A proline in a loop near the end of the target chain marked this site, with the binder's hydrophobic side chains gathered around it. The target was a metal-dependent HD superfamily phosphohydrolase from Aspidochirotida, possibly a single domain of it, and the binder was a 69-residue miniprotein.

Target sequence: MTTVMMDICQRITSLLPGGNPDWMQQIENYYNESTRYYHTLDHVCCMFKQMDRVLDKLEDTEAVSWAIVFHDIIYDPEKSNNELKSAQLFQTFAVECLNHWSKDRVQKVVDWILATQSHTVPDEHCSDLLFFLDLDLQVLGWPEADYDMYSNQIRKEYSFVPEDVFNQKRPQVMIIT

Starting binder: VEELVEEIEKILEKYPDDKNEVLLFFALLIRALRREHKKYGHPYPPNKFFKFLRKLIKKLQSLGFKVII

This is the structural model for those sequences.
Amino acid sequence: MTTVMMDICQRITSLLPGGNPDWMQQIENYYNESTRYYHTLDHVCCMFKQMDRVLDKLEDTEAVSWAIVFHDIIYDPEKSNNELKSAQLFQTFAVECLNHWSKDRVQKVVDWILATQSHTVPDEHCSDLLFFLDLDLQVLGWPEADYDMYSNQIRKEYSFVPEDVFNQKRPQVMIIT
Amino acid sequence: VEELVEEIEKILEKYPDDKNEVLLFFALLIRALRREHKKYGHPYPPNKFFKFLRKLIKKLQSLGFKVII
Repeated sequence: MTTVMMDICQRITSLLPGGNPDWMQQIENYYNESTRYYHTLDHVCCMFKQMDRVLDKLEDTEAVSWAIVFHDIIYDPEKSNNELKSAQLFQTFAVECLNHWSKDRVQKVVDWILATQSHTVPDEHCSDLLFFLDLDLQVLGWPEADYDMYSNQIRKEYSFVPEDVFNQKRPQVMIIT
Repeated sequence: VEELVEEIEKILEKYPDDKNEVLLFFALLIRALRREHKKYGHPYPPNKFFKFLRKLIKKLQSLGFKVII
């Protein structure tokens, strides 16, 4: 386990009521799936690092934290319902571990996870949603070498898709230096 | 970069479904974000460039592209 993995696991454990080793193990098991190259705990860690830069601007830091942890927890490139399944898993988690949360607070995080499907913002929203979505989009602004690594990682996750189909469906980004 | 965003919005109002133009603008905005990152570090969320980027992502997906984040 790398230092990055140890730090993020400790961070998530500190958020879990009572530490809850069973849920921590489930979170780890999902993000450690052998088919994942980009959508790992490193992606989650990157989002937490940027969230830490804006903690004083967040209205509900705990909600943003759980949205980050759960938004990609279900990720199967062959399916079109990953965000729905991830939100459903969060709802199960909230029933078991966040029973002191209001239904509205739980629903807010569910809606935020669903919003990652298209990165669309509803007319009525709070500022935390904008922070959360931008944390997810940060990879698009990374330096060229890091962006190329992300692009290669995504290609590996979609290795079952023929090259010509993949290139037709995913936007190609030309870097002009 | 703000001038680039304003110009892109004007062109998209005229040619909203031109796949090549939308792809070009997506690439130009990504390049602008990388210059901001190089100069100032990761963009500070929430960010007006990410706001416009979300609009482009929505448009690309409506044109049949898949933006994977």

All structures and changes in binding described here were computed, and none was checked by measurement.

The proline, target P171, met the binder's second and third helices and its C-terminal tail. Those binder helices also lay against the target stretch from D134 to P143, while the loop between them reached target R53 and F131. Each round mutated the best binder so far, called the parent sequence, which was replaced only when a variant ranked higher.

Round 1 tested H37F+F50A. In the starting binder, H37 on helix 2 rested on target P143, and F50 on helix 3 covered target D134, L137 and Q138. The variant was less likely to bind, by the model. It could not be placed on the target with confidence, so its contacts were unknown. Cutting a broad ring down to a methyl group plausibly removed important packing, although H37F may have contributed.

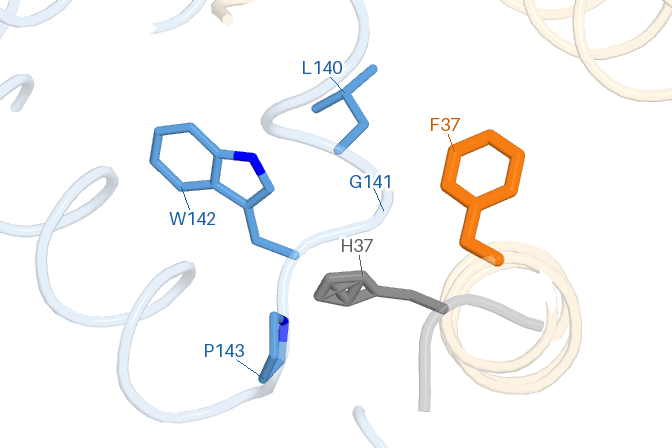
H37F near target G141, W142 and P143, with the variant laid onto the earlier pose, the old side chain gray, the new one orange and target residues blue. Throughout, dashed lines are the polar contacts of just the one model drawn; only those that persist from model to model count as bonds in the text.

Round 2 changed the tail with I68M+I69M. I68 had lain against target I154 and Y158, and I69 against target D136, L137 and L140; their backbones hydrogen-bonded to target Y150 and H39, respectively. The pair ranked lower. Again no reliable pose emerged. Isoleucine branches at its beta carbon and favors an extended backbone, so flexible methionines may have held the tail less well.

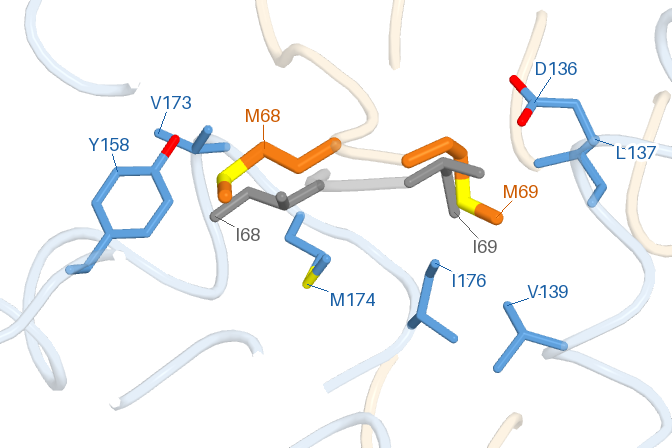
I68M and I69M with target D136, L137, V139 and Y158.

Round 3 combined P43L+I69V. P43, in the connecting loop, only grazed target R53, while I69 made the tail contacts just described. The result was a predicted gain, and the variant became the parent sequence. L43 packed on target G141 and formed a backbone hydrogen bond to target Q138, perhaps because leucine has the amide hydrogen that proline lacks. V69, smaller but still beta-branched, kept the H39 bond and sat among target L137, V139 and L140. Either mutation could have supplied the benefit.

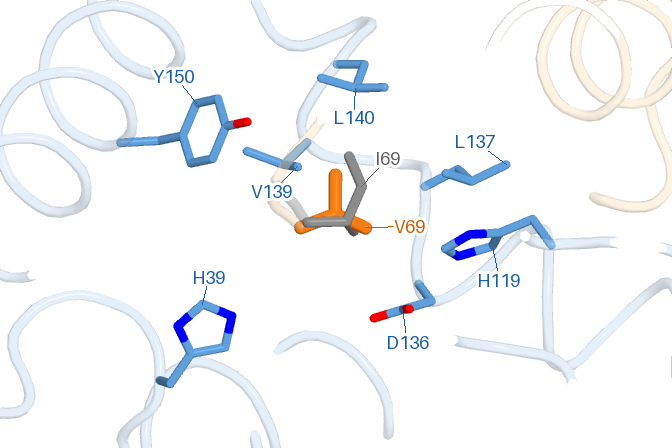
I69V with target H39, L137, V139 and L140.

In round 4, A27E+Y44E altered a helix 2 alanine with no steady contact and a loop tyrosine that leaned on target R53. This variant ranked higher and was carried forward. E27 formed a salt bridge with target R170, and E44 formed one with target K57. Pairing acids with basic residues at the edges of the site probably helped, even though binder L23 and F26 slipped off target P171.

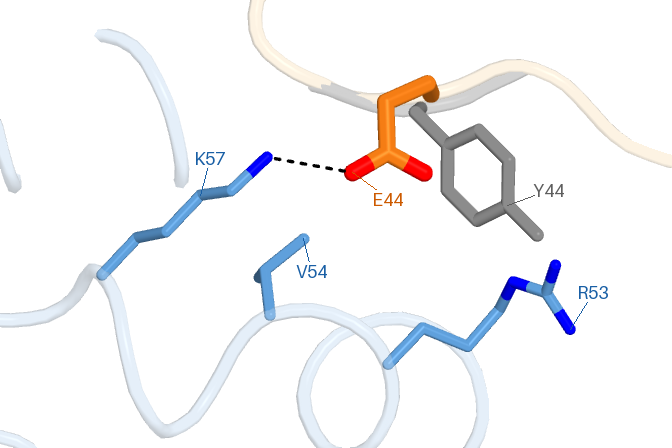
Y44E with target R53, V54 and K57.

Round 5 introduced I30Q+P46N+K66E. I30 had packed on target L140 and P46 on target F131, while K66 now lay on target M174 and I176, bonded backbone to backbone with M174. Together the mutations were expected to enhance affinity, and all three were kept. Q30 hydrogen-bonded to target Y147 and the backbone of target L140. N46 packed on target L130 and F131 and made a backbone bond to target D134, while E66 paired its backbone with target K169. Binder L23 and F26 returned to P171, but the E27 salt bridge disappeared. The added hydrogen bonds may have outweighed that loss.

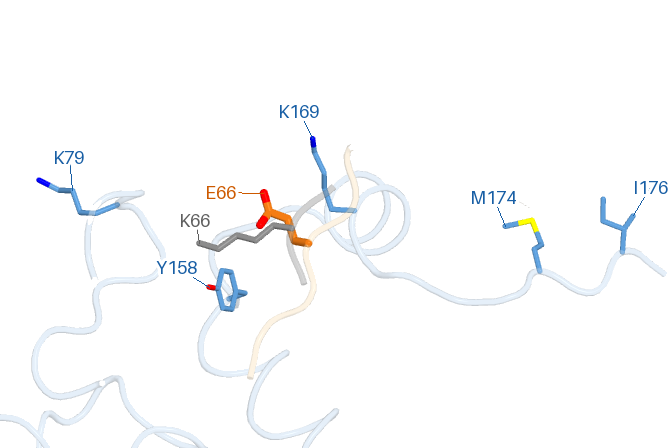
K66E with target K169, M174 and I176.

Round 6 tried L60F+E66D, where L60 on helix 3 touched target P171 and E66 held the backbone bond to target K169. A large predicted loss followed. Both contacts survived, but binder F26 left target L140 and binder Q30 lost its bond to target Y147. The larger ring may have crowded the cluster around the proline, though the shortened acid could also have mattered.

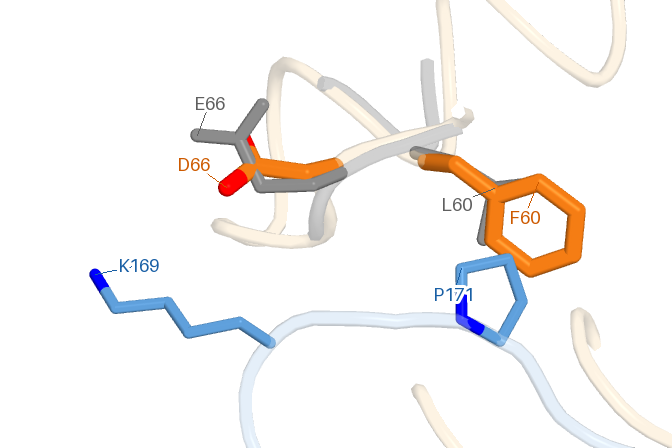
L60F and E66D with target K169 and P171.

Round 7 paired L43I+F50V. L43 had its backbone bond to target Q138, and F50 spanned target D134, L137 and Q138. The model judged this variant less likely to bind. I43 packed on Q138 and G141 without the bond, and V50 reached only D134. As in round 1, a small side chain at position 50 probably left part of the target helix uncovered.

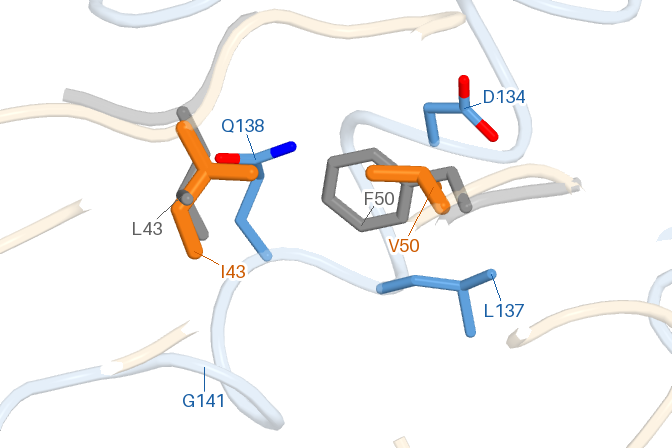
L43I and F50V with target D134, L137, Q138 and G141.

Round 8 made L33F+R34W+E66N. On helix 2, L33 sat against target G141 and R34 hydrogen-bonded to the backbone of target W142; E66 was paired with target K169. The variant ranked far lower. F33 stayed on G141, and W34 kept the bond while spreading over target G141, P143 and E144. However, N66 lost K169, and binder L43 lost its bond to target Q138. The extra aromatic bulk may have disturbed the close fit around the glycine.

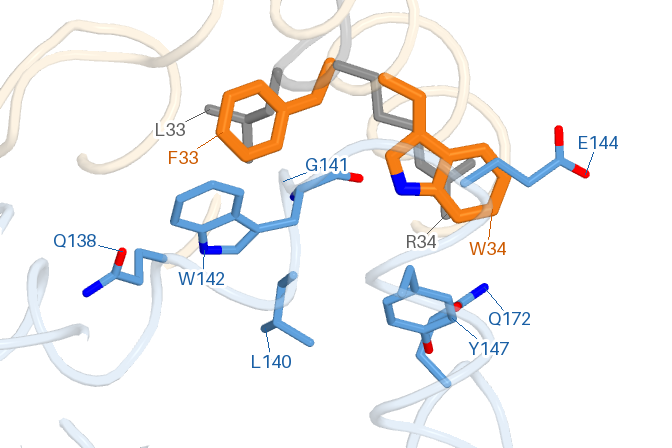
L33F and R34W with target L140, G141, W142 and E144.

Round 9 examined N46F+R54W. N46 lay on target L130 and F131 with a backbone bond to target D134, and R54 on helix 3 touched L130 and formed a salt bridge with D134. These mutations were expected to reduce affinity sharply. F46 kept its predecessor's contacts and added target S127. W54 packed on target V121, L130 and L137, but offered D134 only a neutral hydrogen bond. Broader packing apparently could not replace a positive charge beside that aspartate.

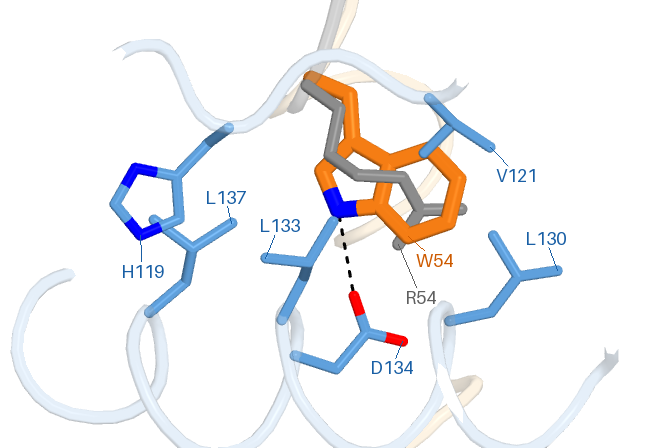
R54W with target V121, L130, D134 and L137.

Round 10 applied R54N+L60V+V69L to the arginine paired with target D134, the leucine on target P171 and the terminal valine bonded to target H39. The predicted loss was large. The binder adopted a different pose, in which N54 hydrogen-bonded to target T120, V60 had no steady partner and L69 lay by target S118, H119, I176 and T177. Three separate anchors had changed at once, which may explain the move.

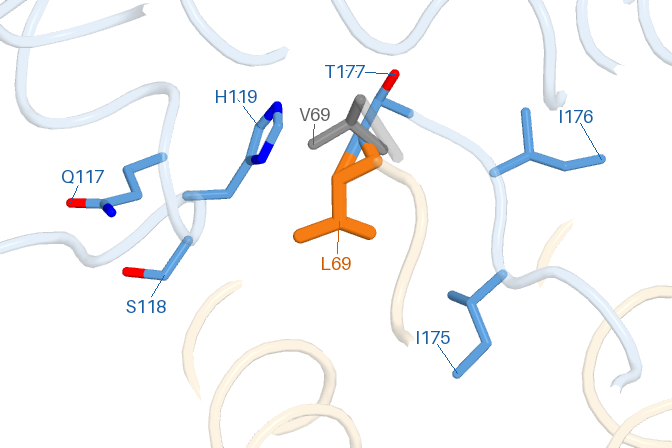
V69L with target S118, H119, I176 and T177, with the old binder laid onto the new pose.

Round 11 tested L53V+L60F+V67P. L53 on helix 3 packed against target L137 and L140, L60 touched target P171, and V67 in the tail brushed L140 and P171. By the model, binding became much less likely. V53 reached only L137, F60 remained on P171, and P67 turned to target M174. Binder V69 lost target V139 and L140, and binder L43 lost its backbone bond. A shorter side chain and a kinked tail may have loosened the hydrophobic center. L60F had now appeared in two large predicted losses, though never alone.

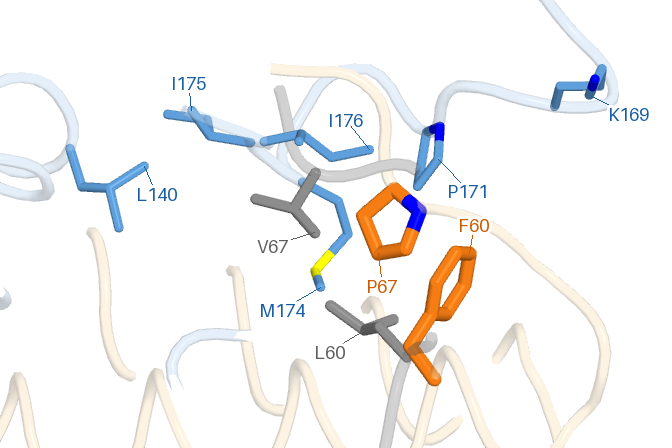
V67P and L60F with target L140, P171 and M174.

In round 12, L23K+H42M replaced a helix 2 leucine on target P171 and a loop histidine that packed against and hydrogen-bonded to target R53. The variant ranked lower. K23 barely reached target P171 and Q172, and M42 lay on target Q50 and R53 without a hydrogen bond. A charged side chain probably suited the nonpolar proline ring poorly, and the lost bond may have added to the cost.

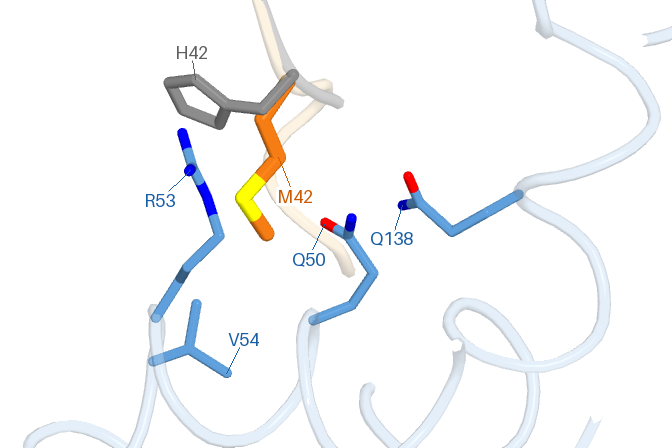
H42M with target Q50, R53 and V54.

Round 13 brought E21K+H37Y to helix 2, where E21 had no steady target contact and H37 rested on target P143. The variant was more likely to bind, by the model, and became the parent sequence. K21 also stayed clear of the target, and Y37 still packed on P143, so the contacts did not explain the gain. Tyrosine may stack well on proline, or the charge reversal may have acted indirectly.

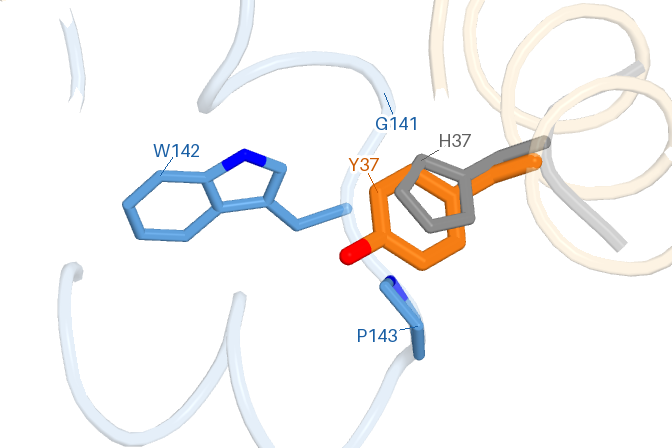
H37Y with target G141, W142 and P143.

Round 14 combined R34Q+Q61E. R34 was bonded to the backbone of target W142, and Q61 on helix 3 touched target S118. The outcome was a predicted loss. Q34 preserved the bond and packed on target G141, E61 only skimmed target Q117 and S118, and binder L53 left target L137. Removing a positive charge near target E144 may have been unfavorable, although no salt bridge had been modelled there.

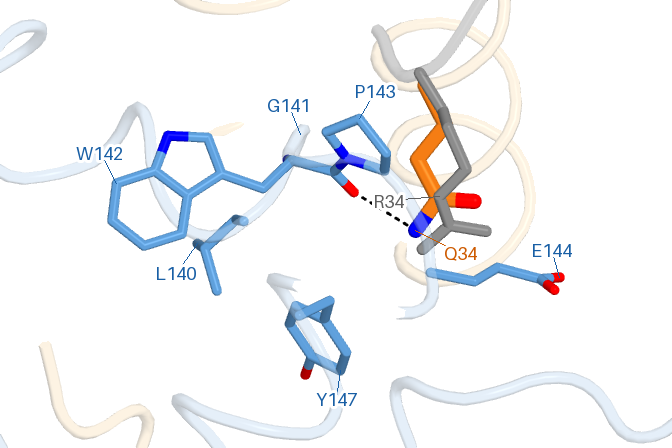
R34Q with target G141, W142, E144 and Y147.

Round 15 introduced F26R+Q30R+F50Y. F26 on helix 2 bridged target L140 and P171, Q30 hydrogen-bonded to target L140 and Y147, and F50 covered target D134, L137 and Q138. This set ranked far lower. The pose shifted, with R26 moving to target M174 and R30 bonding to the backbone of target W142. Y50 kept the phenylalanine's partners, but binder L23, L33 and Y37 lost theirs. Two long, charged side chains facing a largely nonpolar surface probably displaced helix 2.

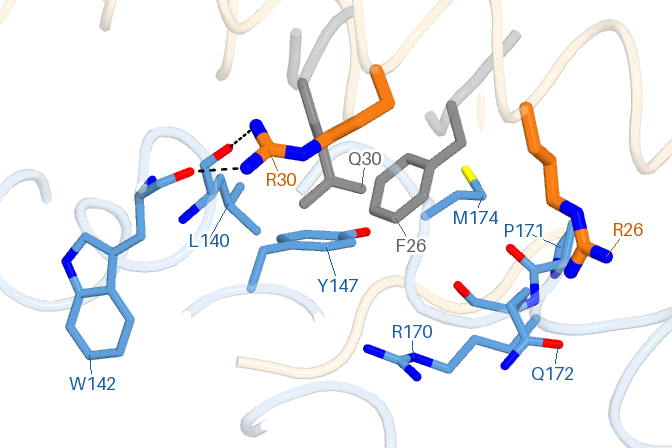
F26R and Q30R with target L140, W142, Y147, P171 and M174, with the old binder laid onto the new pose.

Round 16 tried N20E+Q61E; N20 on helix 2 had no steady contact, and Q61 touched target S118. Predicted binding was essentially unchanged, so the parent sequence stayed. E20 found no partner, and E61 again skimmed target Q117 and S118. Unless N20E masked a cost, Q61E was tolerated, which pointed to R34Q as the likelier cause of the loss in round 14.

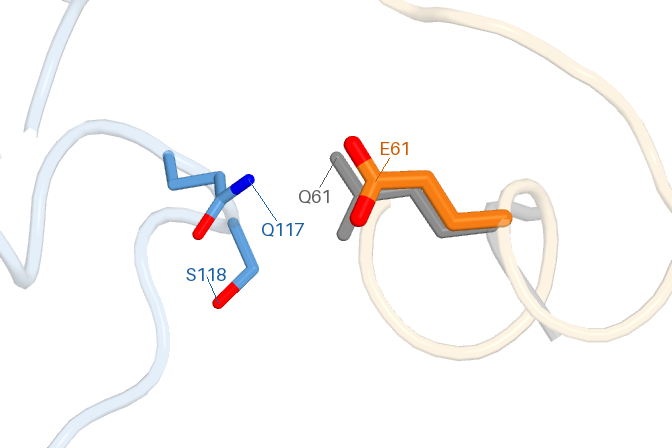
Q61E with target Q117 and S118.

Round 17 made L23I+H42Y, at the leucine on target P171 and the histidine now simply packed against target R53. The variant ranked about level with the parent sequence and was not adopted. I23 touched target P171, Q172 and V173, while Y42 stayed on R53. Unlike the mutations of round 12, these preserved a hydrophobic side chain and a polar ring, which may be why they were tolerated.

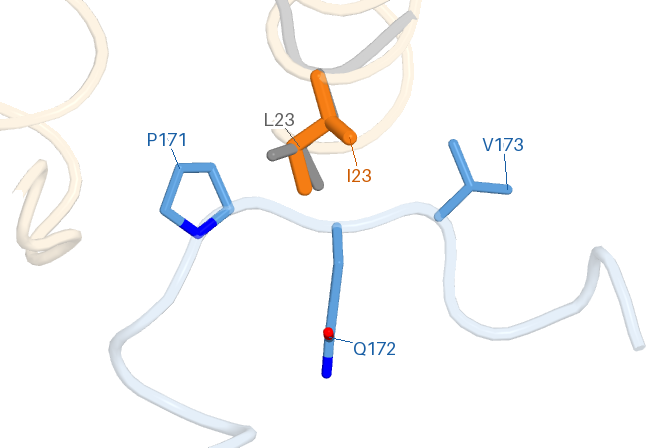
L23I with target P171, Q172 and V173.

Round 18 tested P45Q+I57L. P45 in the loop sat between target V54 and F131, and I57 on helix 3 touched target L137. The pair was expected to reduce affinity greatly. Q45 lay on target F131, D134 and L135, and L57 added target L140, but binder E44 lost its salt bridge with target K57. The rigid proline may have been holding the loop where that bridge could form.

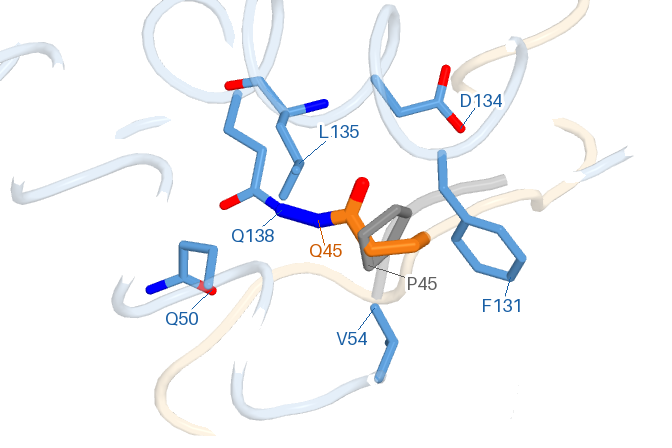
P45Q with target V54, F131, D134 and L135.

The best design was the parent sequence established in round 13, carrying E21K+A27E+I30Q+H37Y+P43L+Y44E+P46N+K66E+I69V. It ranked far higher than the starting binder, and its interface was predicted with confidence.

Final binder: VEELVEEIEKILEKYPDDKNKVLLFFELLQRALRREYKKYGHLEPNNKFFKFLRKLIKKLQSLGFEVIV

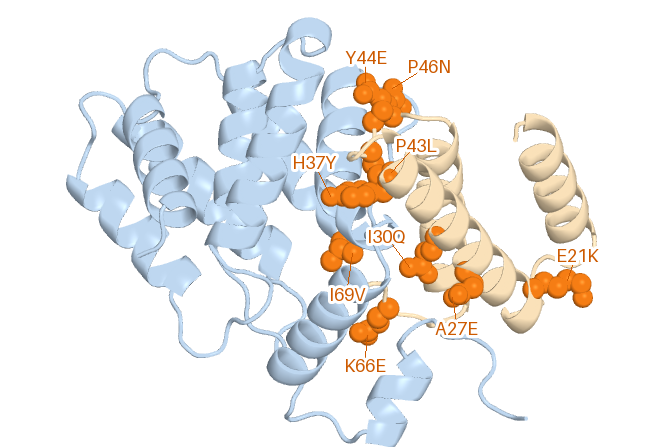
The whole final complex, with the target pale blue, the binder pale orange and side chains that differ from the start shown as orange spheres.

Because mutations always came in groups, the preferences of single positions remained inferences. The predictions favored a closely fitted hydrophobic center: binder L23 (or isoleucine), F26, L60, F65 and V67 around target P171, and binder F50, L53 and I57 over target L137 and its neighbors. In the tail, they favored beta-branched I68 and V69, with backbones bonded to target Y150 and H39, and E66 paired with the backbone of target K169.

Around that center, they favored polar groups with specific partners: binder R54 for target D134, E44 for target K57, Q30 for target Y147 and the L140 backbone, and R34 for the target W142 backbone. Binder Y37 suited target P143, and the loop did best with P45 retained and with L43 and N46 making backbone bonds to target Q138 and D134. The changes to avoid, by the model, were shrinking binder positions 50 or 53, placing charge at 23 or 26, removing either interface arginine, putting proline in the tail, and adding aromatic bulk at 33, 34, 54 or 60, even where it touched more of the target.